The target is a ferredoxin from Archaea.

Target sequence: MDKKEIFSRIKGMKDAKSNHKISSADSTGSTKAKYRIRYERDLCIGVAACVMSSPKYWEMDGEGKAILKQGREVSPGIFEIEISEEDYEESFGAAKECPVNCIHIINLETGEEII

Starting minibinder: DMMRMMFKRNLKYLREELIEQGRDDKDYKKLIRIIEKMLKLIDKNMENSPEFKRLFKKFLRTLKRLIRKFPGDFKFIKYKRVRKRQ

Structure prediction before any mutation:
Amino acid sequence: MDKKEIFSRIKGMKDAKSNHKISSADSTGSTKAKYRIRYERDLCIGVAACVMSSPKYWEMDGEGKAILKQGREVSPGIFEIEISEEDYEESFGAAKECPVNCIHIINLETGEEII
Amino acid sequence: DMMRMMFKRNLKYLREELIEQGRDDKDYKKLIRIIEKMLKLIDKNMENSPEFKRLFKKFLRTLKRLIRKFPGDFKFIKYKRVRKRQ
Repeated sequence: MDKKEIFSRIKGMKDAKSNHKISSADSTGSTKAKYRIRYERDLCIGVAACVMSSPKYWEMDGEGKAILKQGREVSPGIFEIEISEEDYEESFGAAKECPVNCIHIINLETGEEII
Repeated sequence: DMMRMMFKRNLKYLREELIEQGRDDKDYKKLIRIIEKMLKLIDKNMENSPEFKRLFKKFLRTLKRLIRKFPGDFKFIKYKRVRKRQ
């Protein structure tokens, strides 16, 4: 029985000590998140203004509504993702073009809902 | 692709709902004409053309005016969902 096998058993017992699972969110992107996009799917009427303005963050689903790419559903029908400063202008344009105002942008430093 | 197909279907649905409501308003008639022109350009695969982009901006502007002017008319536009804006 090799030390490697014994190590596996002990490791399972010890619960892996990978102590760096605490929010390494900084390492997910090269720039820090500055804003939050909030999307209210139930309000979307599917005119694709957001997709045409910001294909990086938006696409259409099979029901003809917008999807916020990689967005998290934080409550039923409400989706969010955090973005860096460099994506602000594109995302503001997408929110502004929505005729039913289903896309909001929040400043994470101030908490202000810009749009 | 799927995006193009879904967008086209939504435009057709919106056109039908506008015609059914039938409000005698110049922006109503204008929006219907804009949608028809956009559908023709989509059928020609010209949705990336400058003509389509200009027309799409006009579509959004006209739609926003109508929603502001007649908010109750656009509850059905939620495509079987709730409307939304305050």

None of these binders has been made or tested; all structures and binding effects are computed predictions.

## Mutant 1: position 81

The starting design is our first reference, and every substitution is in the binder. Arg81, on helix 4, only grazes the target's Lys65. Is the arginine 81 to methionine mutant better, worse or the same?

Prediction: About the same. Met81 rests against the target's Ile45, and the binder's Lys78 meets the target's Leu43, but these contacts seem to add little. We keep the reference.

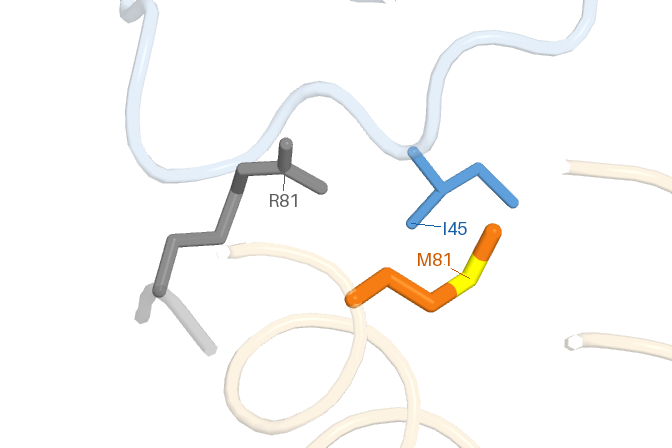
Arginine 81 to methionine near the target's Ile45, with the old binder overlaid on the new pose (old side chain gray, new orange, target residues blue). Here and below, any dashes link polar atoms that lie close in one sampled model; a bond that most other predictions lack is treated as absent in the text.

## Mutant 2: position 6

Met6, on helix 1, lies against the target's Gly62 and Gly64. Should we worry that methionine 6 to serine might spoil binding?

Prediction: No, binding seems little changed, and the reference stays. Ser6 hydrogen-bonds to the backbone of the target's Asp61, while the binder's Met3 and Leu60 lose some packing. The new bond may offset the lost contact.

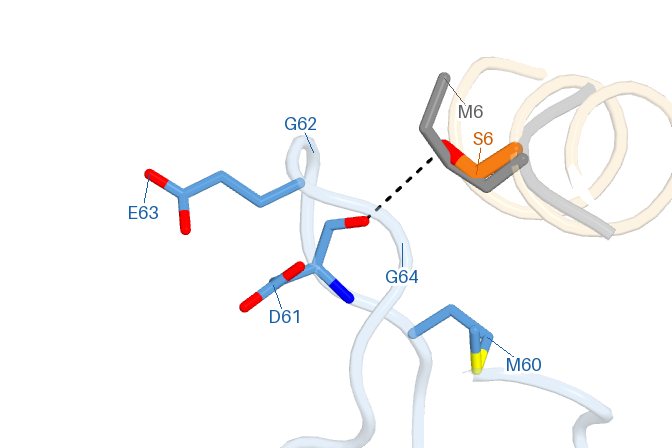
Methionine 6 to serine beside target residues Met60 through Gly64.

## Mutant 3: position 85

Arg85, in the binder's tail, has no lasting contact with the target. Does the arginine 85 to glutamine mutant bind more tightly than the reference?

Prediction: No, about as tightly. Gln85 also stays clear of the target, which probably explains the tie. Arginine remains.

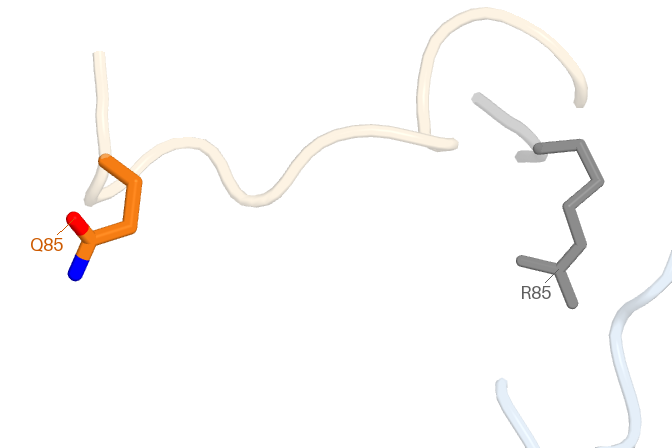
Arginine 85 to glutamine, old binder overlaid on the new pose, with no target residue near enough to draw.

## Mutant 4: position 7

The binder's Phe7, on helix 1, presses against the target's Val47, Ala48 and Met52. Does phenylalanine 7 to leucine do anything to binding?

Prediction: Yes, it strengthens it greatly, and this mutant becomes the reference. Leu7 touches only the target's Val47, and the binder shifts its pose. Lost contacts hardly explain a gain; perhaps a smaller, still hydrophobic side chain lets the helices settle more comfortably.

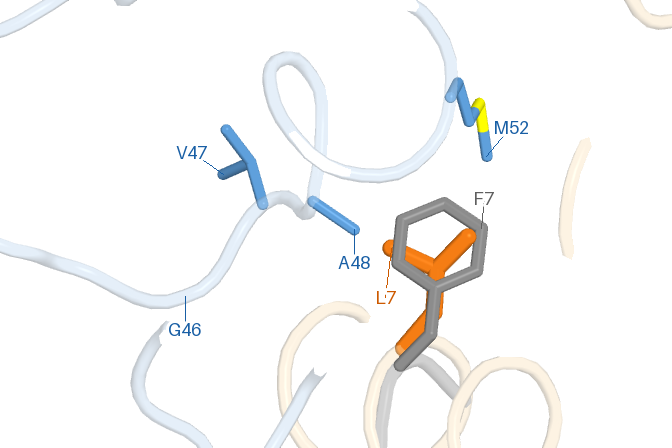
Phenylalanine 7 to leucine among the target's Gly46, Val47, Ala48 and Met52.

## Mutant 5: position 6

In the new reference, Met6 covers the target's Met60, Gly62 and Gly64. Does methionine 6 to glutamate make binding better, worse or no different?

Prediction: Far worse, so methionine stays. Glu6 still touches the target's Met60 and Gly62 and hydrogen-bonds to the Gly62 backbone, but it sits close to the target's Asp61. Repulsion between the two negative charges likely outweighs that bond.

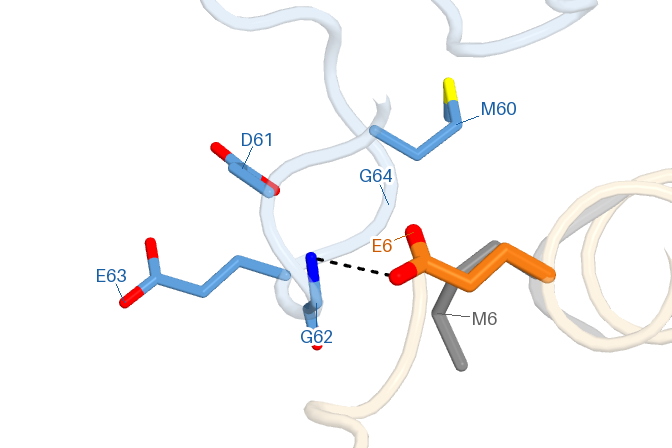
Methionine 6 to glutamate beside target residues Met60 through Gly64, including Asp61.

## Mutant 6: positions 7 and 64

Leu7 contacts the target's Val47. Lys64, on helix 3, lies along the target's Glu97 and Pro99 and hydrogen-bonds to its Lys96 backbone. Is there cause for concern in combining leucine 7 to methionine with lysine 64 to arginine?

Prediction: Yes, binding worsens, and neither is kept. Met7 trades the target's Val47 for its Met52, which the binder's Phe52 now also touches. Arg64 bonds to the backbone of the target's Glu97 but loses lysine's contacts. Either substitution, or both, could be responsible.

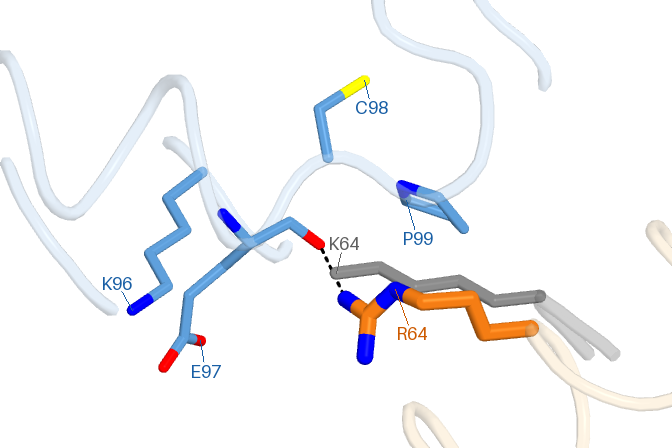
Lysine 64 to arginine beside the target's Lys96, Glu97, Cys98 and Pro99.

## Mutant 7: position 7

Leu7 still rests on the target's Val47. Does leucine 7 to asparagine give a tighter complex?

Prediction: No, a far weaker one, with no reliable pose. Asparagine is close to leucine in size but polar, and valine's side chain offers it no hydrogen-bond partner. This site probably needs hydrophobicity as well as fit. Leucine stays.

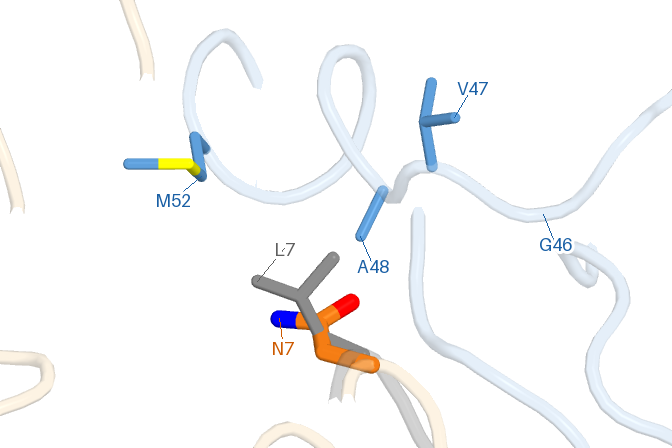
Leucine 7 to asparagine, with the target's Gly46, Val47, Ala48 and Met52.

## Mutant 8: positions 76 and 81

Neither Phe76 nor Arg81, both on helix 4, holds a steady target contact in this reference. Do phenylalanine 76 to aspartate and arginine 81 to methionine together affect binding?

Prediction: Yes, they strengthen it, and both enter the reference. Asp76 makes no steady contact, and Met81 just brushes the target's Ile45. The pose shifts, bringing the binder's Phe52 onto the target's Met52 and the binder's Lys78 onto that same Ile45, which may account for the gain. Met81 alone was neutral, but in a different reference, so we cannot divide the credit.

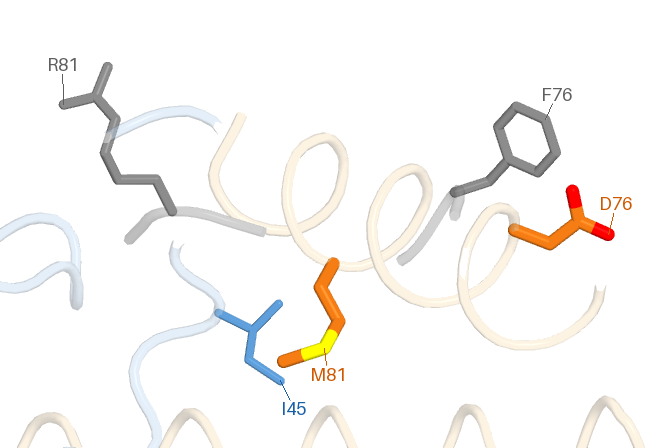
Phenylalanine 76 to aspartate and arginine 81 to methionine, with the target's Ile45 and the old binder overlaid on the new pose.

## Mutant 9: position 6

Met6 now lies over the target's Gly62 and Gly64. How does methionine 6 to alanine compare: better, worse or the same?

Prediction: Worse, and we keep methionine. Ala6 touches the target's Met60 and Gly64. The binder's Met3 and Phe52 both lose the target's Met52, while its Lys78 and Arg85 gain contacts elsewhere. Alanine may fall short because it has neither methionine's reach nor serine's compensating hydrogen bond.

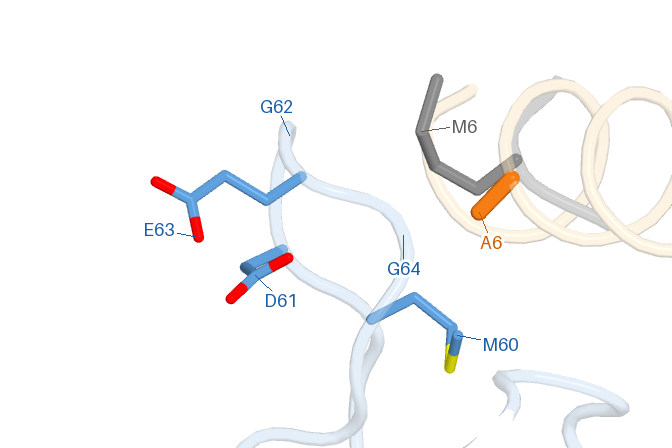
Methionine 6 to alanine beside target residues Met60 through Gly64.

## Mutant 10: position 67

Ile67, on helix 3, sits against the target's Pro99. Should we fear for binding with isoleucine 67 to arginine?

Prediction: Yes, binding weakens, so the reference stands. Arg67 hydrogen-bonds to the backbone of the target's Pro99 but no longer packs against it. The nonpolar proline ring probably suits a hydrophobic neighbour better.

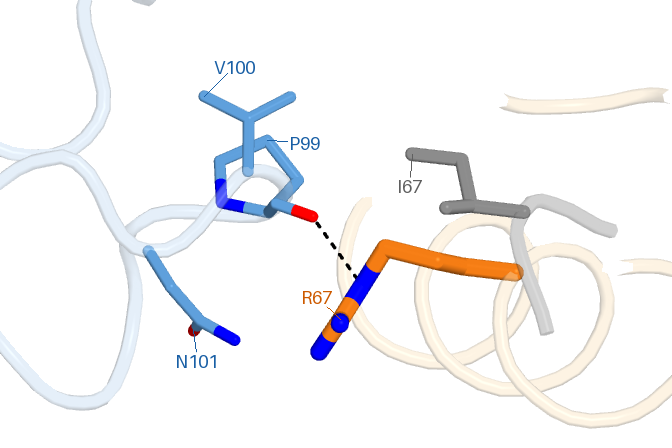
Isoleucine 67 to arginine near the target's Pro99, Val100 and Asn101.

## Mutant 11: position 82

Val82, on helix 4, makes no consistent target contact. Does the valine 82 to leucine mutant hold on more tightly?

Prediction: No, about equally, and valine stays. Leu82 skims the target's Lys65, and the binder's Phe74 gains contact with the target's Ile45 and Val100. These additions apparently count for little.

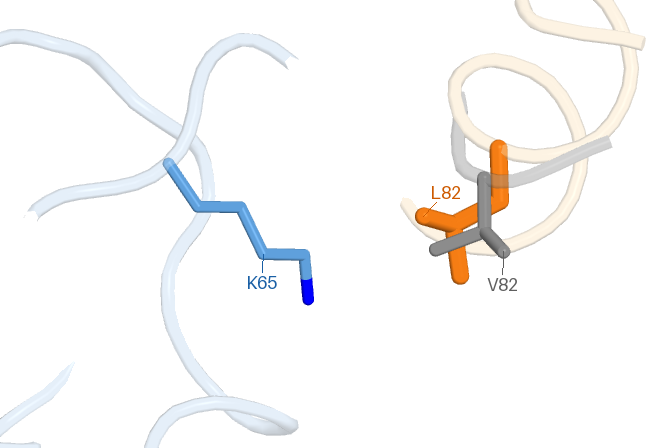
Valine 82 to leucine near the target's Lys65.

## Mutant 12: position 64

Lys64 packs along the target's Glu97 and Pro99 and bonds to its Lys96 backbone. Does lysine 64 to valine matter for binding?

Prediction: Yes, it weakens it, so lysine remains. Val64 keeps only the contact with the target's Pro99. Lysine probably fits because its long chain provides packing while its amino group reaches the backbone, an arrangement the arginine mutant also failed to reproduce.

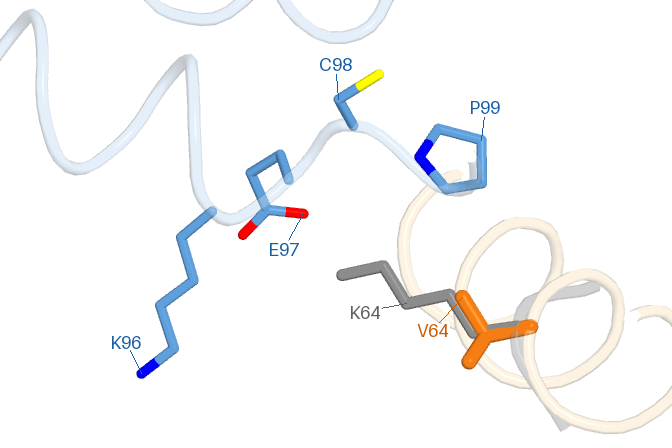
Lysine 64 to valine beside the target's Lys96, Glu97, Cys98 and Pro99.

## Mutant 13: positions 9 and 60

Arg9, on helix 1, hydrogen-bonds to the backbone of the target's Glu63. Leu60, on helix 3, nestles among the target's Ala49, Glu97 and Pro99. With arginine 9 to glutamate and leucine 60 to glutamine, is binding better, worse or unchanged?

Prediction: Far worse, with no dependable pose, and neither is kept. Glu9 would bring negative charge toward an acidic loop, and Gln60 would put a polar group into a packed site. Both are plausible causes, and this mutant cannot separate them.

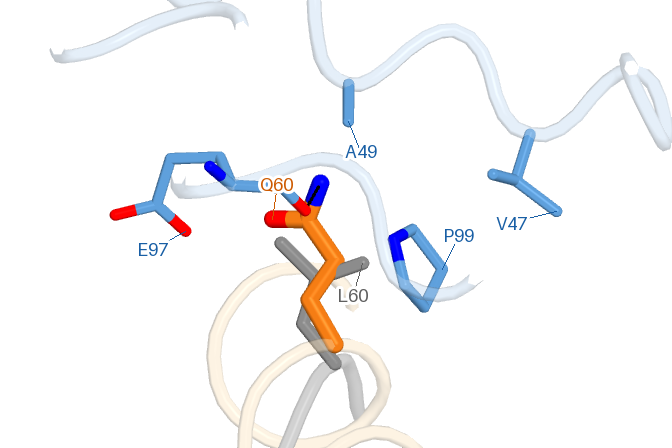
Leucine 60 to glutamine, with the target's Val47, Ala49, Glu97 and Pro99.

## Mutant 14: position 78

Lys78, on helix 4, leans on the target's Ile45. Need we worry about lysine 78 to isoleucine?

Prediction: No, it should enhance binding, and it becomes the reference. Ile78 fits among the target's Ile6, Ile10, Ile45 and Val100, a hydrophobic cluster that likely suits it better than a charged residue. The binder's Pro71 and Lys75 now reach the target's Phe7 and Lys3, respectively, and the binder's Lys64 adds a bond to the target's Glu97 backbone.

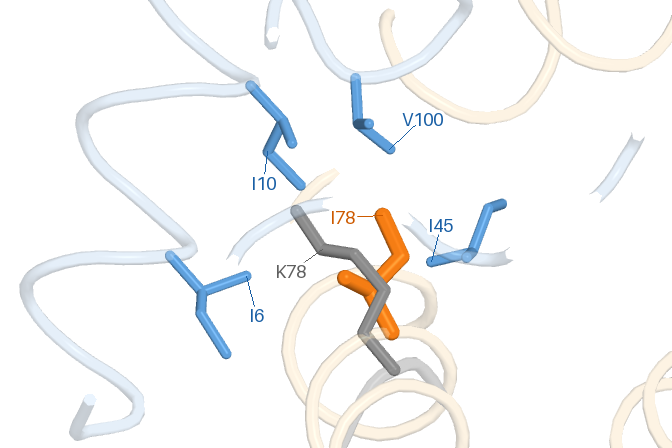
Lysine 78 to isoleucine among the target's Ile6, Ile10, Ile45 and Val100, with the old binder overlaid on the new pose.

## Mutant 15: position 75

Lys75, on helix 4, rests on the target's Lys3 and Phe7. Does lysine 75 to alanine tighten binding?

Prediction: No, it is about as tight, and lysine stays. Ala75 keeps contact with the target's Phe7. The binder's Pro71 gains the target's Ile10, while the binder's Lys64 loses its added backbone bond. The long side chain at 75 seems dispensable.

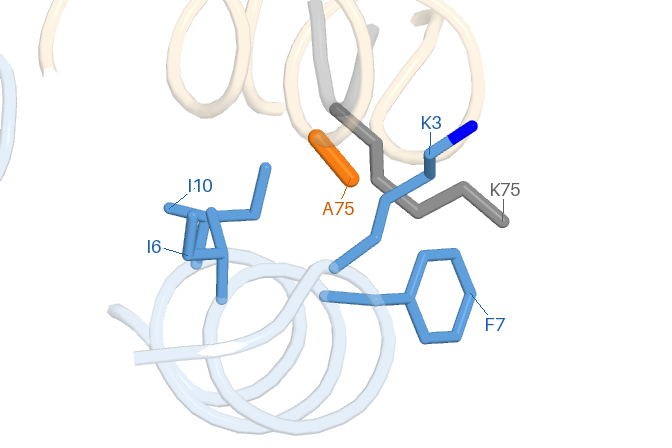
Lysine 75 to alanine beside the target's Lys3, Ile6, Phe7 and Ile10.

## Mutant 16: position 79

Tyr79, on helix 4, lies across the target's Asp2, Lys3 and Ile6. Does tyrosine 79 to aspartate change binding at all?

Prediction: Yes, it weakens it, so tyrosine stays. Asp79 finds no steady partner. The binder's Lys75 and Asp76 lose their packing and salt bridge, respectively, with the target's Lys3, and the binder's Lys64 again loses its added bond. The broad ring probably helps hold helix 4 in place.

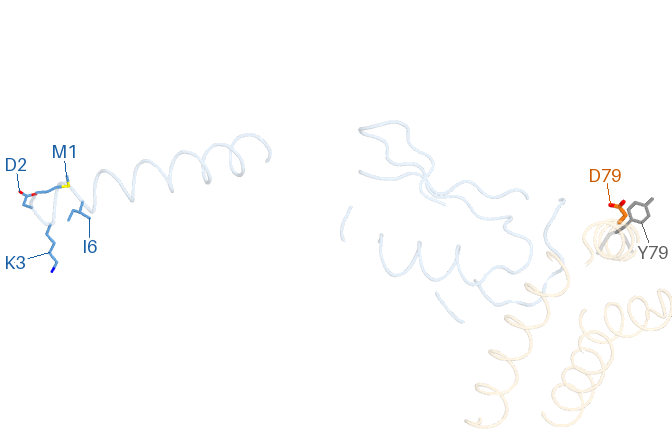
Tyrosine 79 to aspartate beside the target's Met1, Asp2, Lys3 and Ile6.

## What this target wants

Mutant 14 is the best overall, predicted to bind far better than the start. It carries phenylalanine 7 to leucine, phenylalanine 76 to aspartate, lysine 78 to isoleucine and arginine 81 to methionine.

Final sequence: DMMRMMLKRNLKYLREELIEQGRDDKDYKKLIRIIEKMLKLIDKNMENSPEFKRLFKKFLRTLKRLIRKFPGDFKDIIYKMVRKRQ

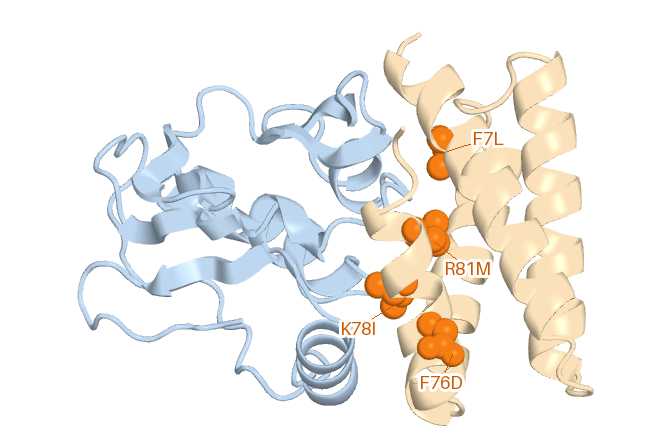
The final complex, target pale blue and binder pale orange, with side chains that differ from the start as orange spheres.

The predictions favor hydrophobic side chains of well-matched size on three binder helices. On helix 1, they favor leucine at 7 against the target's Val47, and methionine at 6 over its Gly62 and Gly64, though serine was tolerated in the starting design. The binder's Arg9 and Asn10 add hydrogen bonds to the target backbone.

On helix 3, the binder's Leu60, Leu63 and Ile67 surround the target's Pro99, and lysine is preferred at 64, where it packs, bonds to backbone and pairs with the target's Glu97. On helix 4, the predictions favor isoleucine at 78 in the target's hydrophobic cluster and tyrosine at 79 against its N-terminal end. Binder positions 75, 82 and 85 tolerated the substitutions tried.

The predictions argue against negative charge near the target's Asp61, polar or charged replacements at binder positions 7, 67 and 79, and giving up a well-packed side chain merely because its replacement can form a hydrogen bond.